# Side chains at a nanobody's interface with RidA

The target is the enamine deaminase RidA from Mesorhabditis.

Target sequence: MKRVINSSKVPSISAPLSQAIQAGDFIFVSGQVGRESNGDLGKTVERQVELALRHIESILHEVGATMENVVKVSVWLADIKSAPSMNLIYKKFFSNNPPARAAYQVAKLPMDACVEIEAIAHLPKKSKL

Starting nanobody, numbered sequentially along the chain: QVQLVESGGGLAKPGGSLRLSCVATGTVGKMIYMGWYRQAPGKDRELVAEISGARYAVYADSVKGRFTISRDDAKNAVYLQMSDLKSEDTAVYYCNIEVYYSSRGFGYLDDYWGQGTRVTVSS

Predicted starting complex, target first:
Amino acid sequence: MKRVINSSKVPSISAPLSQAIQAGDFIFVSGQVGRESNGDLGKTVERQVELALRHIESILHEVGATMENVVKVSVWLADIKSAPSMNLIYKKFFSNNPPARAAYQVAKLPMDACVEIEAIAHLPKKSKL
Amino acid sequence: QVQLVESGGGLAKPGGSLRLSCVATGTVGKMIYMGWYRQAPGKDRELVAEISGARYAVYADSVKGRFTISRDDAKNAVYLQMSDLKSEDTAVYYCNIEVYYSSRGFGYLDDYWGQGTRVTVSS
């Protein structure tokens, strides 16, 4: 059974998607572009990375997961030359035992964003007696 | 430690109604998922209904339109309103609550189960 996750702290979108889905012990977080609370894109790639990762964090917090629960991240860049700038911000969110990651350039992102980030998290249940 | 107190089970006639209640006591953290499961004799335990946060409830196909789940976070409670009861609804009903906790910044859900309350629907 799919469990729908939604955070009111993340700007809404009218596309046919859920912000995240939990299935079993795993959470699949939809790709996040870095939008300010008013819906506008952050003005720099660094700001967009920060916002996208904070959106992921807010979504995970709705069900008691944290960024430490993230096991896989995909980073989609409009320009791969932005990867060092992305990494500078990214490492603030994933400093200990960072998740598996892919990062690559794409032809175009929604809203002409510089970056889009998706994540998979593992939210285990405590062992029973 | 969380303890669940269930009530509201019993005997009903076909077409009748019952309301199950489950109240969590003790040091209760943030309850993320709250739900009701049932087990009929000789069957596996199955989900009846679950509610996550205030916004999303899901139901087994067999009870959709007849049962309503709700939660009251101020009272640490989950409810199952059962209407239009049928003989196939006869089972032991279990309350389940998944509670958030963290260890060293890593999140976990912990499972708590009620003792079960019997619902019997007979003509």

All structures and binding outcomes here are computed predictions, not measurements.

## CDR3 and the target's Asn69 and Lys125

The binder's Gly107, in CDR3, hydrogen-bonds through its backbone to the target's Asn69. Is G107D a predicted upgrade over the starting design?

No, it's a downgrade, and the mutant has no reliable pose. Aspartate may be too bulky or restrictive here, and its charge may be unwelcome near the target's Glu68.

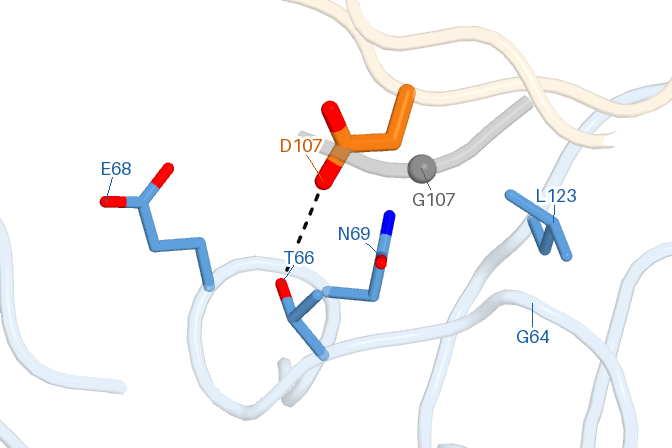
G107D, with the old residue gray, the new one orange, and the target's Gly64, Thr66, Glu68, Asn69 and Leu123 blue. Dashes in these pictures mark polar contacts in a single prediction; a bond that most other predictions lack is treated as absent in the text.

Further along CDR3, Asp111 forms a salt bridge with the target's Lys125. Is predicted binding enhanced by D111N?

No, it is diminished, and the binding geometry becomes uncertain. Asparagine has nearly the same shape but no charge, which suggests that the lysine needs an acidic partner.

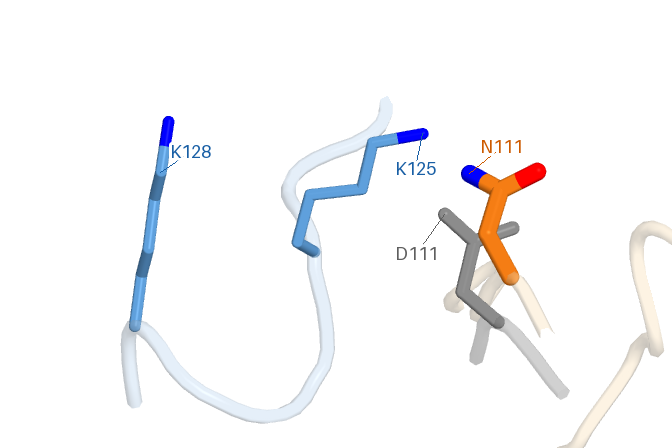
D111N with the target's Lys125 and Lys128.

## Around the target's N-terminal strand

In CDR2, Tyr56 rests against the target's Val4. Does Y56R give better predicted affinity than the starting design has?

No, about equal affinity. Arg56 only grazes Val4. The binder's Tyr33 loses its hydrogen bond to the target's Gln22, and its Val58 leaves the target's Met1, while its Tyr100 gains packing on the target's Val63 and Leu123. These changes may cancel out. The starting design is kept.

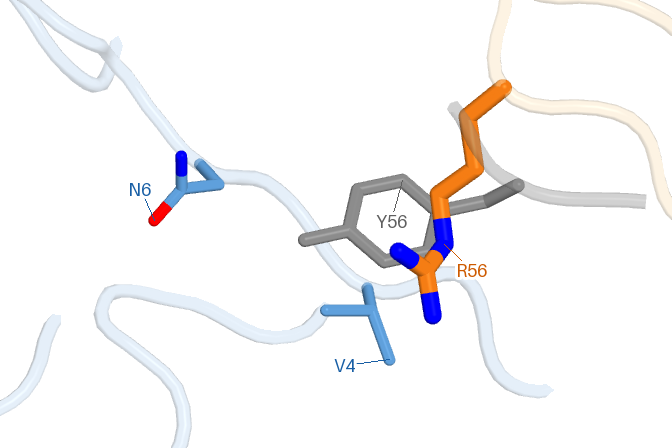
Y56R with the target's Val4 and Asn6.

Tyr33, in CDR1, lies against the target's Arg3 and hydrogen-bonds to its Gln22. Is Y33Q a predicted upgrade?

No, it's a downgrade, with no dependable pose. Glutamine can form hydrogen bonds, but it probably cannot replace the broad ring that lies against the arginine.

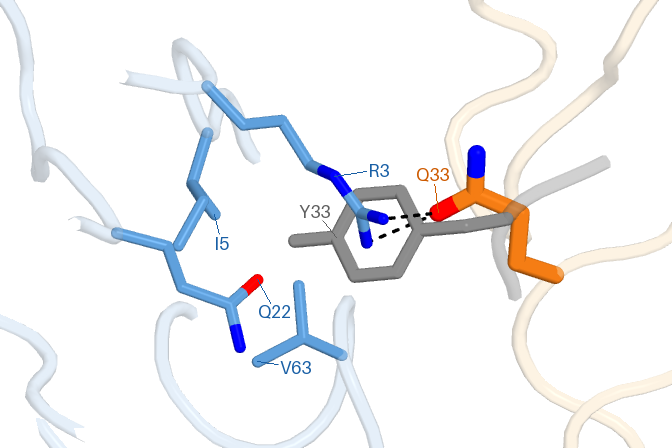
Y33Q with the target's Arg3, Ile5, Gln22 and Val63.

Y33D puts an acid in place of that same ring beside the target's Arg3 and Gln22. Is binding expected to be enhanced?

No, diminished, and again the complex is uncertain. An acid might seem a natural partner for arginine, but aspartate likely lacks tyrosine's reach and packing surface.

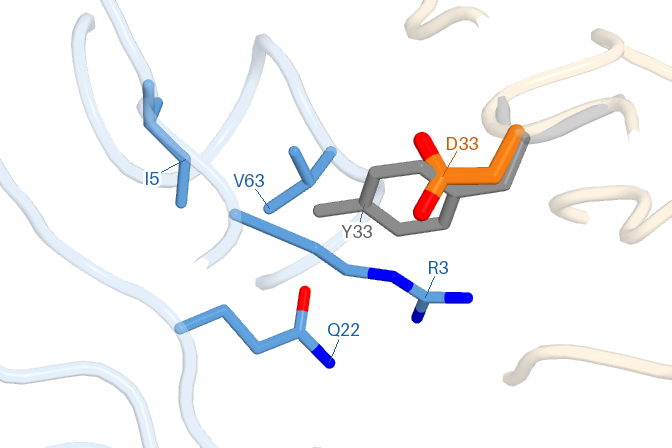
Y33D laid onto the earlier design's pose, with the target's Arg3, Ile5, Gln22 and Val63.

Y56K replaces the CDR2 ring on the target's Val4 with lysine. Does it give better predicted affinity?

No, poorer affinity, with no trustworthy placement of the binder. Since arginine was tolerated, positive charge alone is an unlikely cause. Arginine's flat end group may stand in for a ring better than lysine can, though the contacts do not settle this.

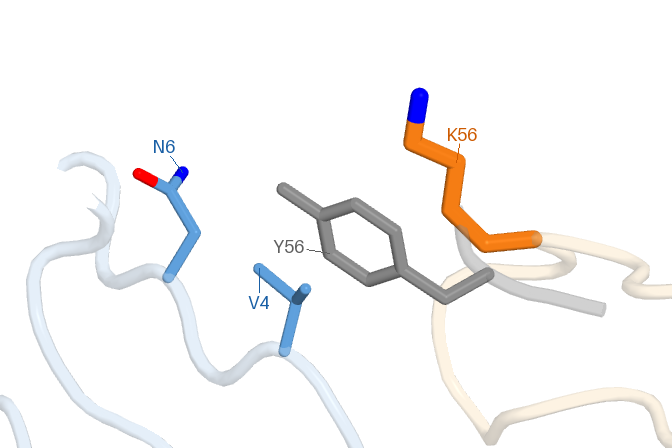
Y56K with the target's Val4 and Asn6.

Glu50, also in CDR2, forms a salt bridge with the target's Arg3. Is E50D a predicted upgrade?

Yes, it's an upgrade. Asp50 keeps the salt bridge, and the binder's Val58 now packs against Arg3 too. The shorter acid may hold the same charge in a snugger fit. This mutant becomes the best design so far, and E50D is carried forward.

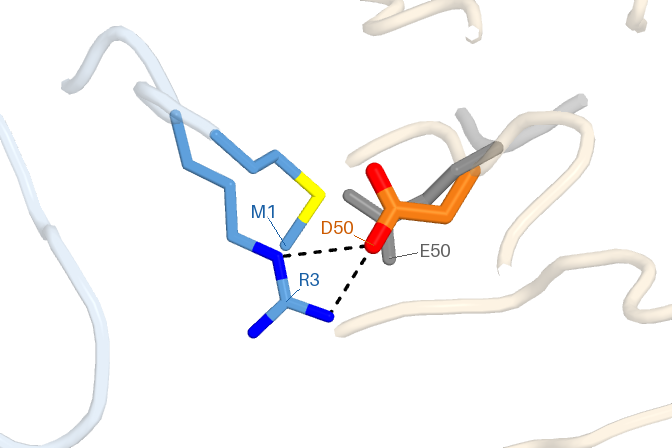
E50D with the target's Met1 and Arg3.

In this design, the binder's Tyr33 packs against the target's Arg3 and Gln22 and still hydrogen-bonds to the latter. Glu98, in CDR3, forms salt bridges with the target's Arg3 and Lys125. Is predicted binding enhanced by Y33E together with E98N?

No, it is greatly diminished, and no convincing pose emerges. The mutant gives up both a ring and an acid that links the two ends of the target's chain. Either loss could matter, and their effects cannot be separated.

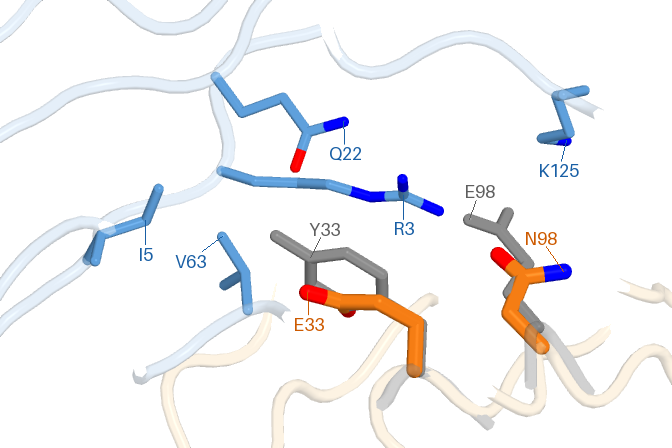
Y33E and E98N laid onto the earlier design's pose, with the target's Arg3, Ile5, Gln22, Val63 and Lys125.

The binder's Tyr56 now touches the target's Val4 and Asn6, while Asp110, in CDR3, rests against the target's Lys126. Do Y56T and D110L give better predicted affinity than the best design so far has?

No, far poorer affinity, with the pose left unresolved. Threonine may be too short to cover the strand, and leucine removes a negative charge beside a lysine-rich tail. Neither substitution can be blamed alone.

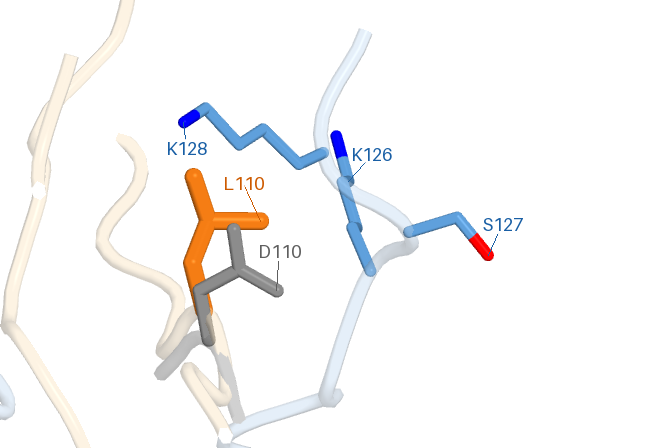
D110L with the target's Lys126, Ser127 and Lys128.

Y33L and Y56R replace both the binder's ring on the target's Arg3 and Gln22 and its ring on Val4 and Asn6. Is the pair a predicted upgrade?

No, it's a steep downgrade, without a reliable pose. Y56R was roughly neutral earlier, so suspicion falls on Y33L, which has neither a flat face nor a hydroxyl. That earlier comparison was made without E50D, however, so the inference is tentative.

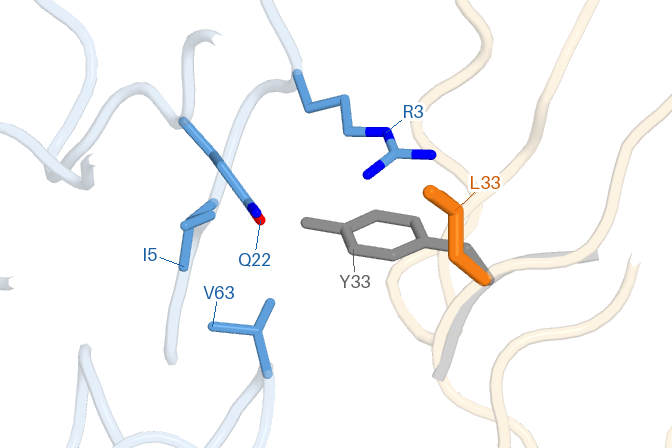
Y33L laid onto the earlier design's pose, with the target's Arg3, Ile5, Gln22 and Val63.

## Along CDR3, facing the target's loops and tail

The binder's Phe106 nestles against the target's Glu68, Asn69 and Pro124. Is predicted binding enhanced by F106Y?

Yes, enhanced. Tyr106 keeps that packing and hydrogen-bonds to both the backbone and the side chain of the target's His122. The binder's Tyr33 also gains contact with the target's Val63. The added hydroxyl probably helps by finding polar partners without displacing the ring. F106Y joins E50D in the best design so far.

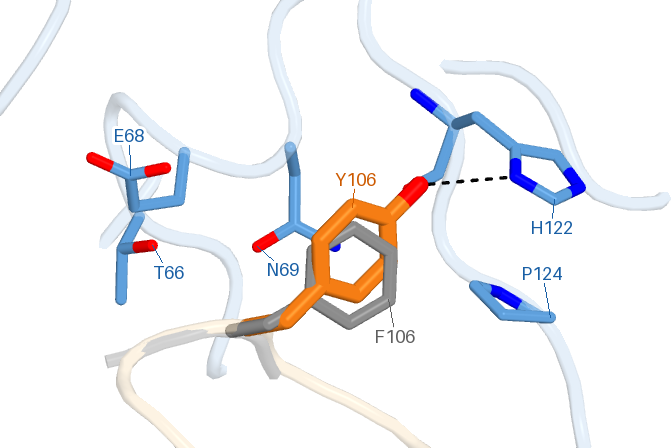
F106Y with the target's Thr66, Glu68, Asn69, His122 and Pro124.

Next door, the binder's Gly107 still makes its backbone hydrogen bond to the target's Asn69. Does G107H give better predicted affinity?

No, much poorer affinity, and the binder finds no clear position. Aspartate and histidine both fare badly despite their different chemistry. This points to a lack of room, or to a backbone shape that only glycine adopts easily.

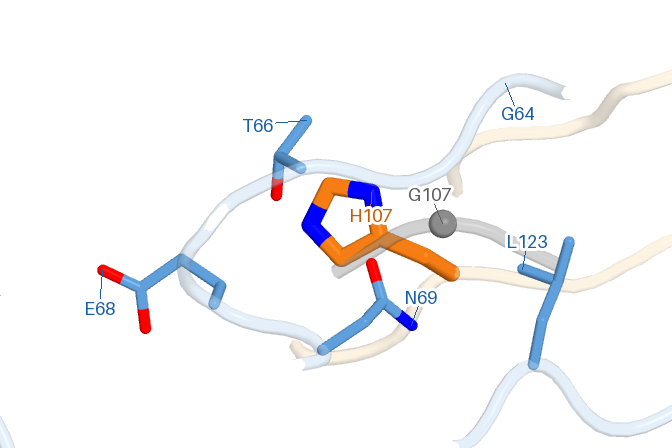
G107H with the target's Gly64, Thr66, Glu68, Asn69 and Leu123.

The binder's Tyr101 lies against the target's Lys126. Is Y101N a predicted upgrade over the best design so far?

No, it's a large downgrade. Asn101 makes no lasting contact with the target, and the binder's Val58 loses its packing on the target's Arg3. An aromatic ring can support a lysine's long hydrocarbon chain, which the small, polar asparagine probably cannot do.

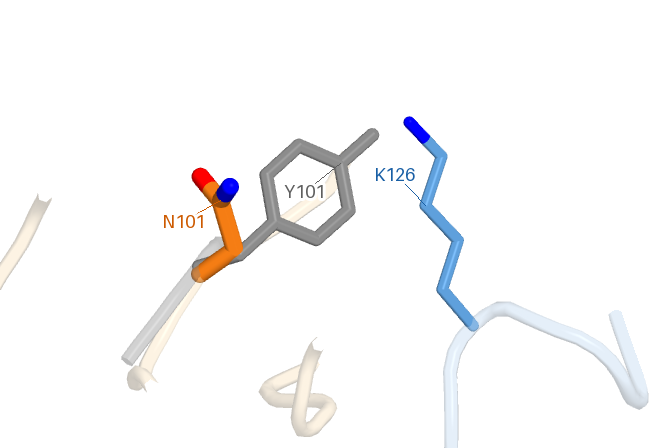
Y101N with the target's Lys126.

The binder's Tyr106 packs on the target's Glu68, Asn69 and Pro124 and bonds to its His122. Leu109 of the binder packs on the target's Leu123 and makes backbone-to-backbone hydrogen bonds with Pro124 and Lys126. Is predicted binding enhanced by Y106Q with L109E?

No, it is sharply diminished, and the pose is no longer dependable. Two packing side chains become flexible and polar at once, which plausibly loosens CDR3's hold on the tail. The share of each is unknown.

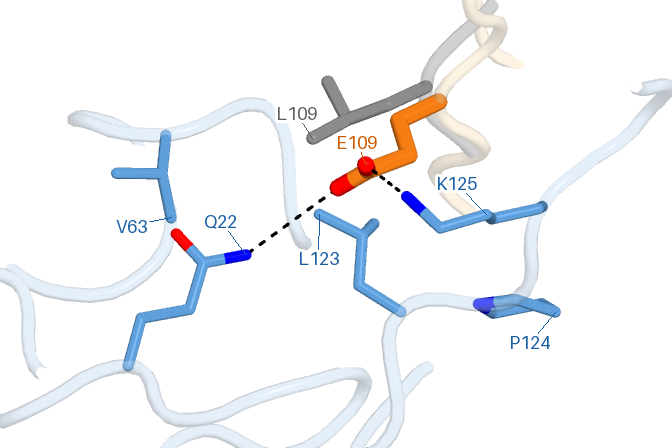
L109E with the target's Gln22, Val63, Leu123, Pro124 and Lys125.

Ala57, in CDR2, has no steady contact with the target, while Tyr100, in CDR3, sits against the target's Gly64. Do A57T and Y100V give better predicted affinity?

Yes, better affinity. Val100 still packs on Gly64, and Thr57 stays out of regular contact. The binder's Asp50 gains packing on the target's Met1, while the binder's Tyr33 and Val58 lose their contacts with Val63 and Arg3, respectively. A compact side chain seems sufficient at position 100, but the contacts do not explain the gain, and neither substitution can be credited alone. Both are carried forward.

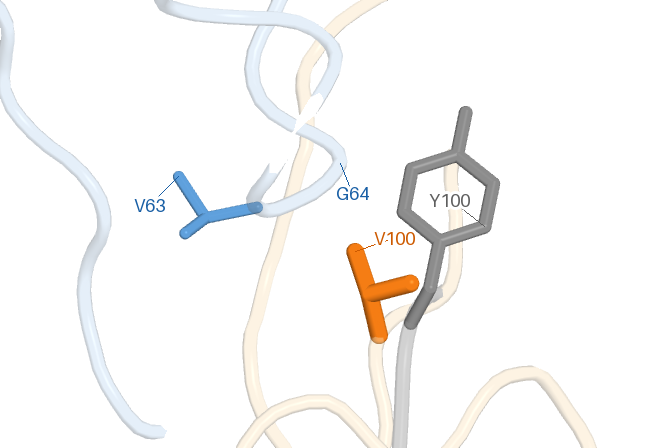
Y100V with the target's Val63 and Gly64.

The binder's Leu109 still packs on the target's Leu123 and pairs its backbone with Pro124 and Lys126. Is L109R a predicted upgrade over the best design so far?

No, it's a downgrade, although Arg109 is well connected. It keeps the backbone pairing, packs on the target's Leu123 and Lys125, hydrogen-bonds to the backbone of Leu123 and forms a salt bridge with Asp25. The binder's Val100 and Tyr108 also gain packing on Leu123 and Lys126, respectively.

However, the new positive charge sits close to the target's Arg3 and Lys125, and the binder's Glu98 loses its salt bridge to that lysine. Packing is also lost between the binder's Tyr33 and the target's Gln22, and between the binder's Asp50 and the target's Met1. Disturbing this charge network probably costs more than the added contacts return, so leucine stays.

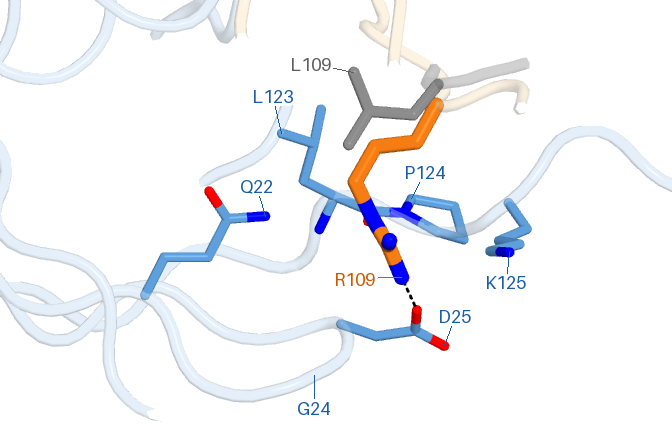
L109R with the target's Gln22, Gly24, Asp25, Leu123, Pro124 and Lys125.

## The interface as a whole

The best design overall carries E50D, A57T, Y100V and F106Y. Its interface is modelled with confidence, and it is predicted to bind far better than the starting nanobody.

Final sequence: QVQLVESGGGLAKPGGSLRLSCVATGTVGKMIYMGWYRQAPGKDRELVADISGARYTVYADSVKGRFTISRDDAKNAVYLQMSDLKSEDTAVYYCNIEVVYSSRGYGYLDDYWGQGTRVTVSS

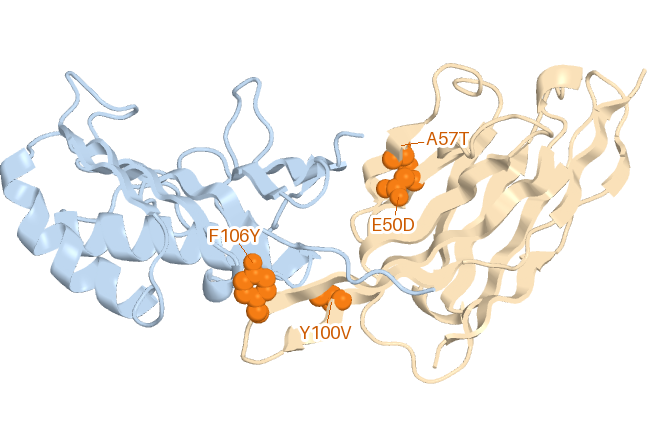
The whole final complex, with the target pale blue, the binder pale orange and the side chains that differ from the start as orange spheres.

The predictions favor acidic partners for the target's Arg3 and Lys125: the short aspartate at binder position 50, aspartate at 111 and probably glutamate at 98, which was changed only in a pair. They also favor tyrosine at binder position 33 against the target's Arg3 and Gln22, at 101 against Lys126, and at 106, where the hydroxyl reaches His122.

In CDR3, the models prefer glycine at 107, whose backbone meets the target's Asn69, and leucine at 109, where the binder's backbone pairs with the target's tail. There is more freedom at binder position 56, which tolerates arginine though not lysine, and at 100, where valine serves alongside Thr57.

The predictions argue against adding a side chain at 107, replacing the rings at 33 or 101, neutralizing Asp111, or placing a positive charge beside the target's Arg3 and Lys125, even when it brings new contacts.